The target is the bacterial small ribosomal subunit protein uS15.

Target sequence: MEKARKEQLIREYATHEGDTGSPEVQVALLTERINHLNEHLKEHKKDHHSRRGLLMMVGKRRGLLNYLKEHDIERYRSLIKRLGLRK

Starting minibinder sequence: SEAELKAEIQRFKAENIPKLEALAESYRASGPPGDIEVAKVILKFAFTDDPALQQATTLQMFKLVLQ

Predicted complex (target, then binder):
């Protein structure tokens, strides 16, 4: 992921000034990485290391989404809508 | 649409249960705690309607990894 793109996502999904690690930021960054790795696997179907990494990132995103849902349902709903994760 | 995505996920799961189980077992059998967690994610996708796994990117990933 390009540095400028990462910084854009952090700014876009930050929940407060200086936020680089909230569930919203982490899920946004993971979603971008998941999309990139999905594209990579289309060209490199037998890259089992990347496959494992992709599965782990999907699991981490699931955990963060469930954490947010349990602790702040309105932030969860907003994040899902903003990222289009139900589409 | 969301409804179309859900239908596609359900069809994919139904068609690929044996492959998803085999994939999960390959990770579970390897032994590292991280691979066991991967196996759990695969089985949650296959056998539950976990909202956190009902995304187009998750479906795309499983289509790619089962090829």
């Amino acid at each position: 992921m390009e540095k400028a793109r990462k910084e854009q996502l952090i700014r876009e999904y930050a929940t407060h000034e200086g936020d680089t690690g909230s569930p919203e930021v982490q899920v946004a960054l993971l979603t971008e990485r998941i999309n990139h790795l999905n594209e990579h696997l289309k060209e490199h179907k037998k890259d089992h290391h990347s496959r494992r990494g992709l599965l782990m990132m999907v699991g981490k995103r699931r955990g963060l989404l469930n954490y947010l849902k349990e602790h702040d349902i309105e932030r969860y709903r907003s994040l899902i809508k903003r990222l289009g994760l139900r589409k | 649409s969301e409804a179309e995505l859900k239908a596609e996920i359900q069809r994919f799961k139904a068609e690929n249960i044996p492959k998803l189980e085999a994939l999960a077992e390959s990770y579970r059998a390897s032994g590292p705690p991280g691979d066991i967690e991967v196996a759990k994610v695969i089985l949650k996708f296959a056998f539950t309607d976990d909202p956190a796994l009902q995304q187009a990117t998750t479906l795309q990933m499983f289509k790619l990894v089962l090829q």

All structures and outcomes here are computed predictions, and none has been measured in an assay.

## Variant 1: D50N

After D50N, the interface is predicted to be far less stable. In the parent, here the starting design, the binder's loop residue Asp50 forms a salt bridge with target Arg62. Asparagine keeps the shape but removes the charge, and the variant cannot be placed reliably on the target, suggesting that the charge matters. The parent stays.

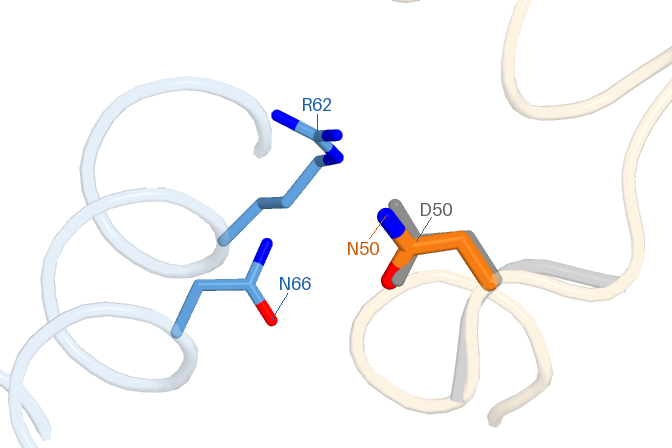
D50N overlaid on the parent's pose, with the old side chain gray, the new one orange, and target Arg62 and Asn66 blue. In every panel, a dashed line is a polar contact in that particular model; only those that persist from model to model count as bonds in the text.

## Variant 2: T58I

With T58I in place, predicted binding is much worse. Binder Thr58, in helix 3, hydrogen-bonds to target Arg61. Isoleucine is also branched but has no hydroxyl to accept that bond, which may be why no dependable binding arrangement emerges. Thr58 is kept.

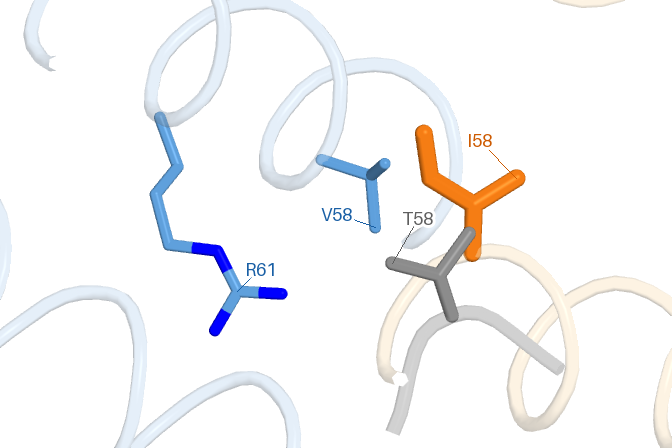
T58I overlaid on the parent's pose, beside target Val58 and Arg61.

## Variant 3: D50I and L64A

The D50I, L64A variant is expected to bind far more weakly than the parent. Its placement is uncertain, but it lacks both the charge that pairs with target Arg62 and the helix 3 leucine that rests against target Asn38, Leu41 and Lys42. Either loss could contribute, and neither substitution is kept.

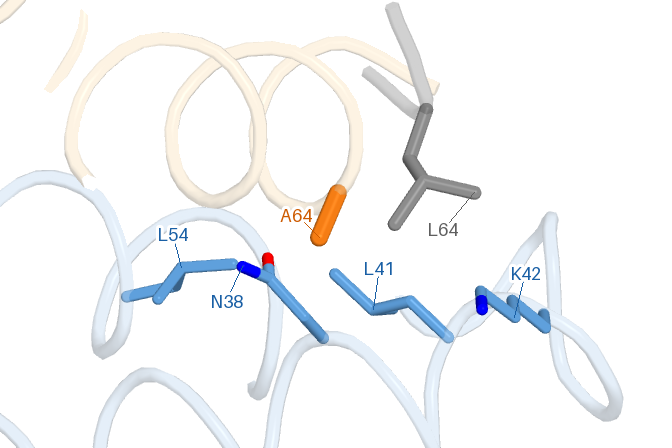
L64A overlaid on the parent's pose, near target Asn38, Leu41, Lys42 and Leu54.

## Variant 4: A56M

A56M is predicted to weaken binding greatly. Binder Ala56, at the start of helix 3, only grazes target Lys87, and the variant has no reliable docked position. Methionine may be too large here, though so slight a contact does not explain the loss. Ala56 stays.

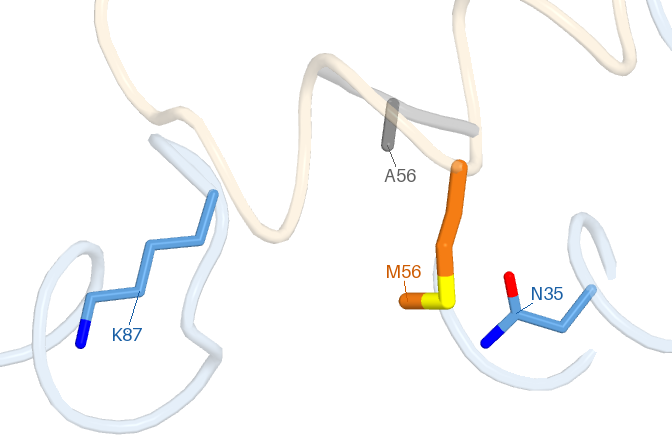
A56M overlaid on the parent's pose, near target Asn35 and Lys87.

## Variant 5: Q55D

The modelled interface after Q55D is far more stable. In the binder loop before helix 3, Gln55 hydrogen-bonds to target Arg61 and lies against target Leu85. Aspartate keeps the leucine contact and forms a salt bridge with the arginine. A negative charge probably suits this basic surface better than a neutral amide does. This variant becomes the parent.

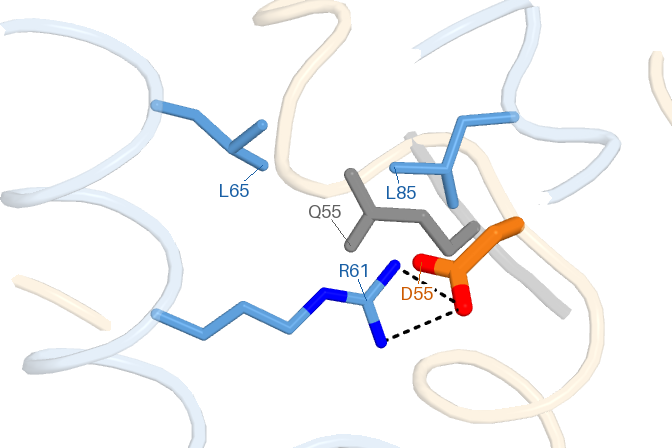
Q55D with target Arg61, Leu65 and Leu85.

## Variant 6: Y27M

With Y27M, the binder is predicted to bind worse than the new parent. Its Tyr27, in helix 1, lies against target Arg52 and Leu55. Methionine retains only the arginine contact, while binder Leu23 now meets target Leu55. A flexible chain may cover this patch less well than a broad ring. Tyr27 is retained.

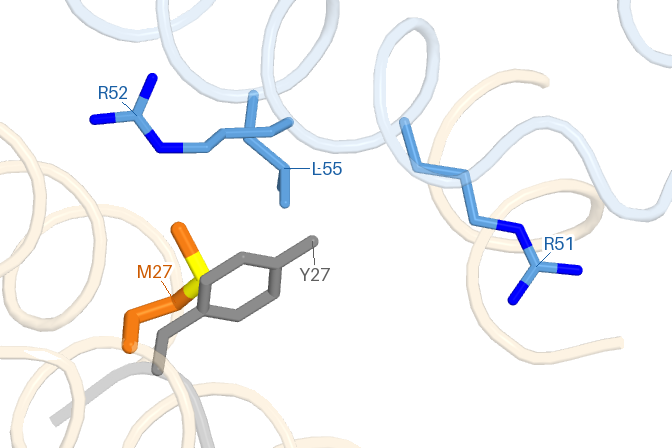
Y27M with target Arg51, Arg52 and Leu55.

## Variant 7: D50N and D55A

One would expect the D50N, D55A variant to bind much more weakly than the parent. The binder loop loses the carboxylates that pair with target Arg62 and Arg61, and the complex cannot be modelled with confidence. D50N was already very damaging alone, so the share due to D55A is unknown. Both are discarded.

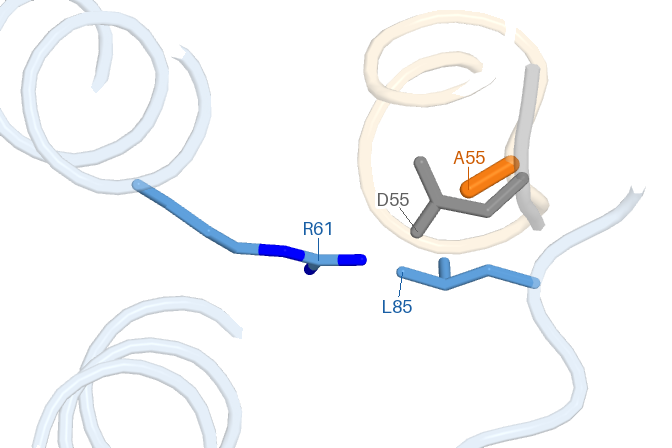
D55A overlaid on the parent's pose, beside target Arg61 and Leu85.

## Variant 8: K44A

K44A is predicted to leave binding about unchanged. Binder Lys44, in helix 2, touches target Arg62, bringing like charges together. Alanine removes that repulsion but hardly reaches the arginine. Binder Glu2, Asp50 and Asp55 also lose their packing against target Arg86, Arg62 and Leu85, respectively, so gains and losses may cancel. The parent stays.

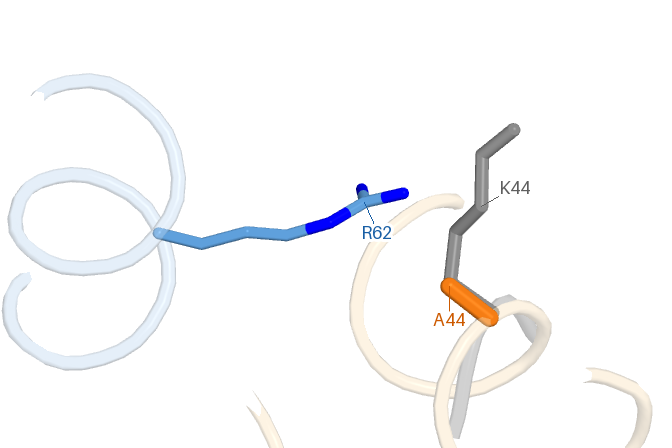
K44A with target Arg62.

## Variant 9: D55P and Q60M

After D55P and Q60M, the computed interface is far less stable. Binder Pro55 still meets target Leu85 but cannot form the salt bridge with target Arg61. In helix 3, binder Gln60 rests on target Asn38, whereas methionine only brushes target Lys42. The lost bridge is a plausible cause, but proline's rigidity and Q60M could also contribute. Neither is carried forward.

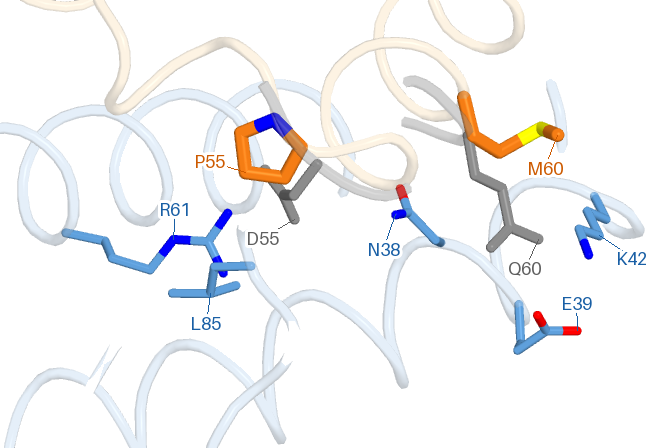
D55P and Q60M with target Asn38, Lys42, Arg61 and Leu85.

## Variant 10: Y27Q and L53E

With Y27Q and L53E in place, predicted binding is far worse, and the binder's position is unresolved. Y27Q removes the ring that covers target Arg52 and Leu55, while L53E replaces a loop leucine lying against target Arg62. An acid might seem suited to that arginine, but arginine's long stem also offers nonpolar contact. The two effects cannot be separated, and the parent stays.

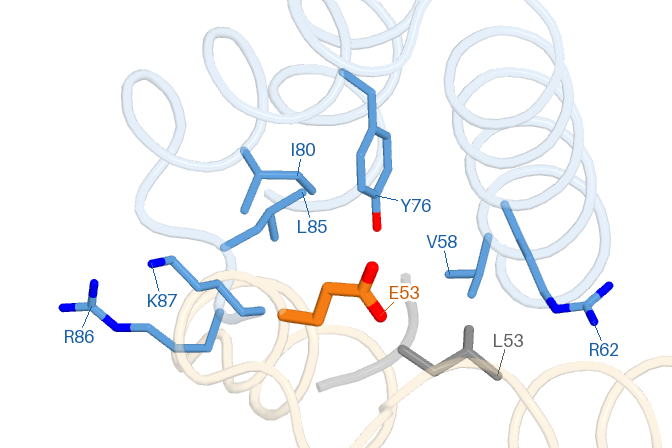
L53E overlaid on the parent's pose, with target residues including Val58, Arg62, Tyr76 and Leu85.

## Variant 11: T57L

The T57L variant is expected to bind far less tightly than the parent. Binder Thr57, in helix 3, touches target Ile34, hydrogen-bonds to target Asn35 and bonds through its backbone to target Asn38. With leucine, the binder sits differently and this residue has no lasting target contact. A side chain unable to hydrogen-bond seems poorly suited here. T57L is dropped.

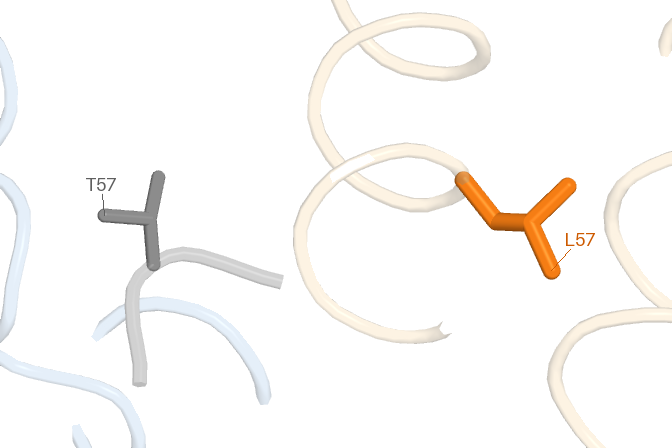
T57L with the parent overlaid on the new pose, and no target residue near enough to draw.

## Variant 12: D55H and F62W

D55H with F62W is predicted to weaken binding. The binder shifts to another pose, in which its His55 meets target Arg52 and the salt bridge to target Arg61 is gone. In helix 3, binder Phe62 rests against target Leu55, which the larger tryptophan only skims. Lost charge, added bulk or both may drive the shift. Neither substitution is kept.

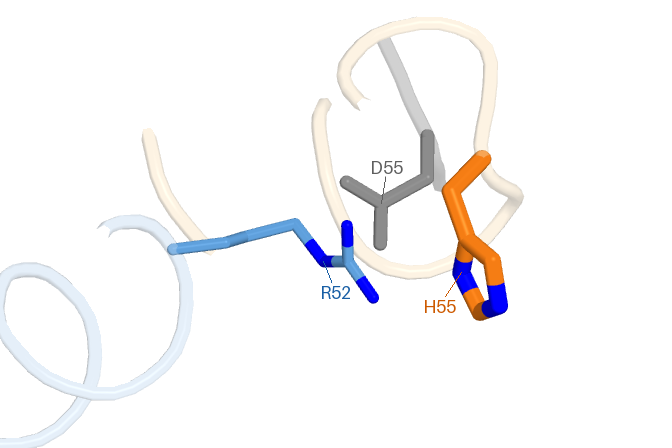
D55H with the parent overlaid on the new pose, beside target Arg52.

## Variant 13: V38K

After V38K, the interface is predicted to be about as stable as before. Binder Val38, in helix 2, contacts target Leu55 and Met56, while lysine contacts target Leu55 and the like-charged Arg52. Binder Glu2, Asp35 and Val41 lose packing contacts, and binder Ala56 gains one with target Lys87. These changes do not clearly explain the tolerance. The parent stays.

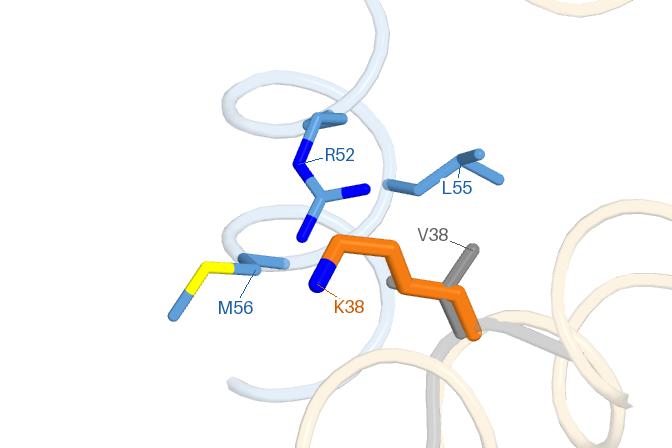
V38K with target Arg52, Leu55 and Met56.

## Variant 14: I17R and T57Q

With I17R and T57Q, the binder is predicted to bind better. Its Gln57 keeps the contact with target Ile34 and the backbone bond to target Asn38. It trades the hydrogen bond to target Asn35 for bonds to target Arg61 and the backbone of target Thr31. Binder position 17, in helix 1, has no consistent target contact before or after. Glutamine's longer reach offers an explanation, but neither substitution is tested alone. Both pass into the new parent.

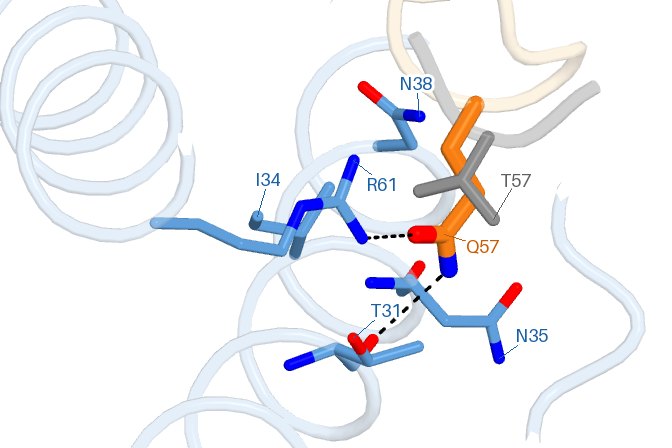
T57Q with target Thr31, Ile34, Asn35, Asn38 and Arg61.

## Variant 15: Q57E

One would expect Q57E to bind more weakly than this parent. Binder Glu57 keeps the backbone bond to target Asn38 and touches target Asn35, but loses target Thr31, Ile34 and Arg61. Binder Gln67 also loses its hydrogen bond to target Lys45. Glutamate cannot donate a hydrogen bond to a backbone carbonyl as glutamine can, which may outweigh any attraction to the arginine. Gln57 stays.

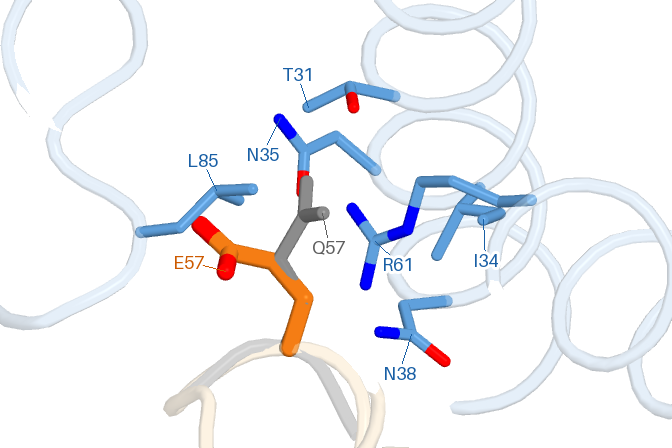
Q57E with target Thr31, Ile34, Asn35, Asn38, Arg61 and Leu85.

## Variant 16: Q60L

Q60L leaves computed binding about the same. Binder Gln60 makes only glancing contact with target Asn38 and Lys42. Leucine settles against that asparagine, but binder Thr58 loses its hydrogen bond to target Arg61, possibly offsetting the gain. The substitution is not kept.

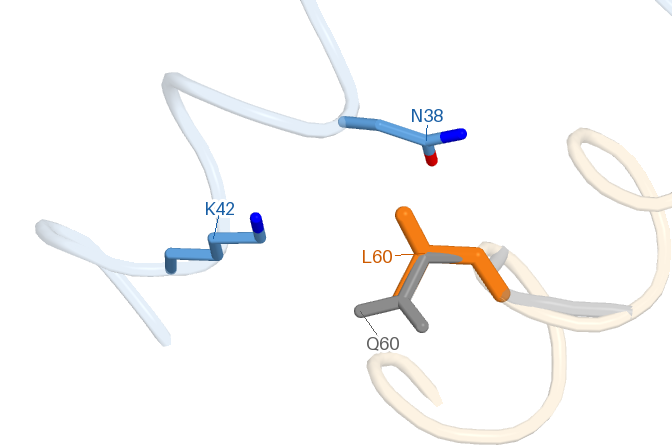
Q60L with target Asn38 and Lys42.

## Variant 17: Q67R

The modelled interface after Q67R is roughly as stable as the parent's. Gln67, the binder's last residue, hydrogen-bonds to target Lys45. Arginine instead bonds to the backbone of target Leu41 and Lys42 and lies along target Lys42 and Lys45. The cost of ordering a chain end near like charges may cancel the benefit. Gln67 stays.

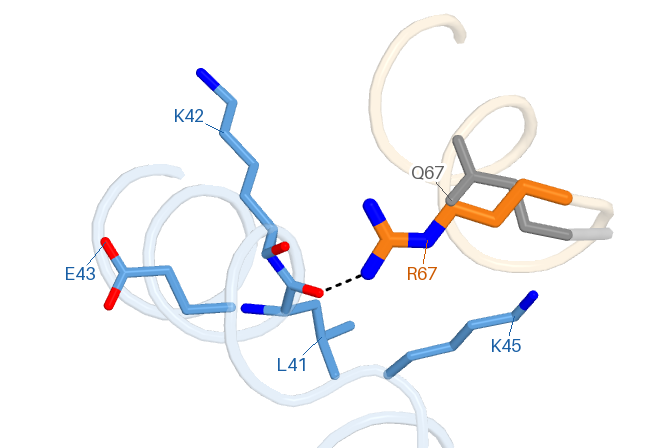
Q67R with target Leu41, Lys42, Glu43 and Lys45.

## Variant 18: V38Y and Q57R

With V38Y and Q57R in place, predicted binding is worse. Binder Tyr38 extends its contact from target Leu55 to Arg52 and Met56, while binder Asp35 and Val41 lose packing against target Arg52 and Gly59. Binder Arg57 keeps the backbone bond to target Asn38 and touches target Thr31, but lacks glutamine's side-chain hydrogen bonds. Crowding in helix 2, the lost bonds or both could be responsible. Neither substitution is kept.

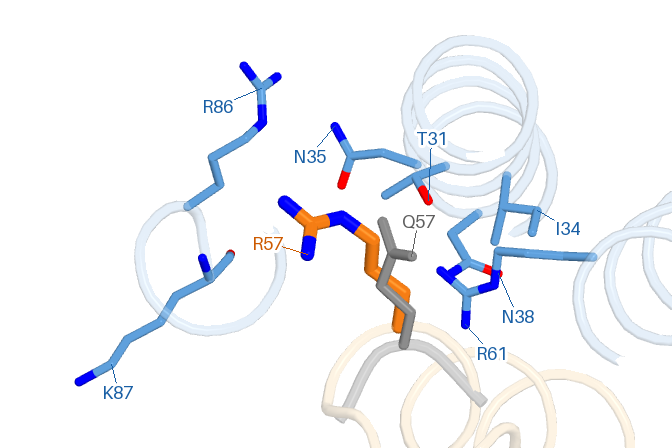
Q57R with target residues including Thr31, Ile34, Asn38 and Arg61.

## Final design

The best design overall carries I17R, Q55D and T57Q. Its interface is modelled with confidence, and it is predicted to bind far better than the start.

Final sequence: SEAELKAEIQRFKAENRPKLEALAESYRASGPPGDIEVAKVILKFAFTDDPALQDAQTLQMFKLVLQ

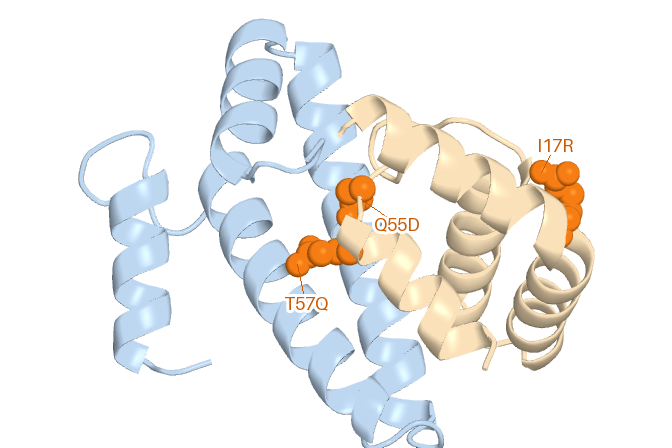
The whole final complex, with the target pale blue, the binder pale orange and the side chains changed by I17R, Q55D and T57Q as orange spheres.

## What the target wants from a binder

The predictions favor acidic loop residues facing the target's arginines: binder Asp50 for target Arg62, and binder Asp55 for target Arg61. Single substitutions support both charges. Next to them, they favor neutral hydrogen-bonding side chains, with a hydroxyl at binder position 58 and glutamine at 57, although glutamine's advantage over threonine is seen only alongside I17R.

Nonpolar contacts complete the modelled interface. Binder Tyr27, Val38, Ile42, Met61 and Phe62 gather around target Leu55, and binder Leu64 meets target Leu41. Tyrosine is preferred to methionine at binder position 27, while the need for each of the others is not established. Binder positions 38, 44, 60 and 67 each tolerate the single substitution tried, with no predicted gain.

The predictions argue against neutralizing either loop aspartate, putting methionine in place of binder Ala56, placing a hydrophobic side chain at binder position 57 or 58, or replacing binder Gln57 with glutamate. A nearby target arginine is not enough to justify an acid when the existing side chain may be needed for hydrogen bonding or packing.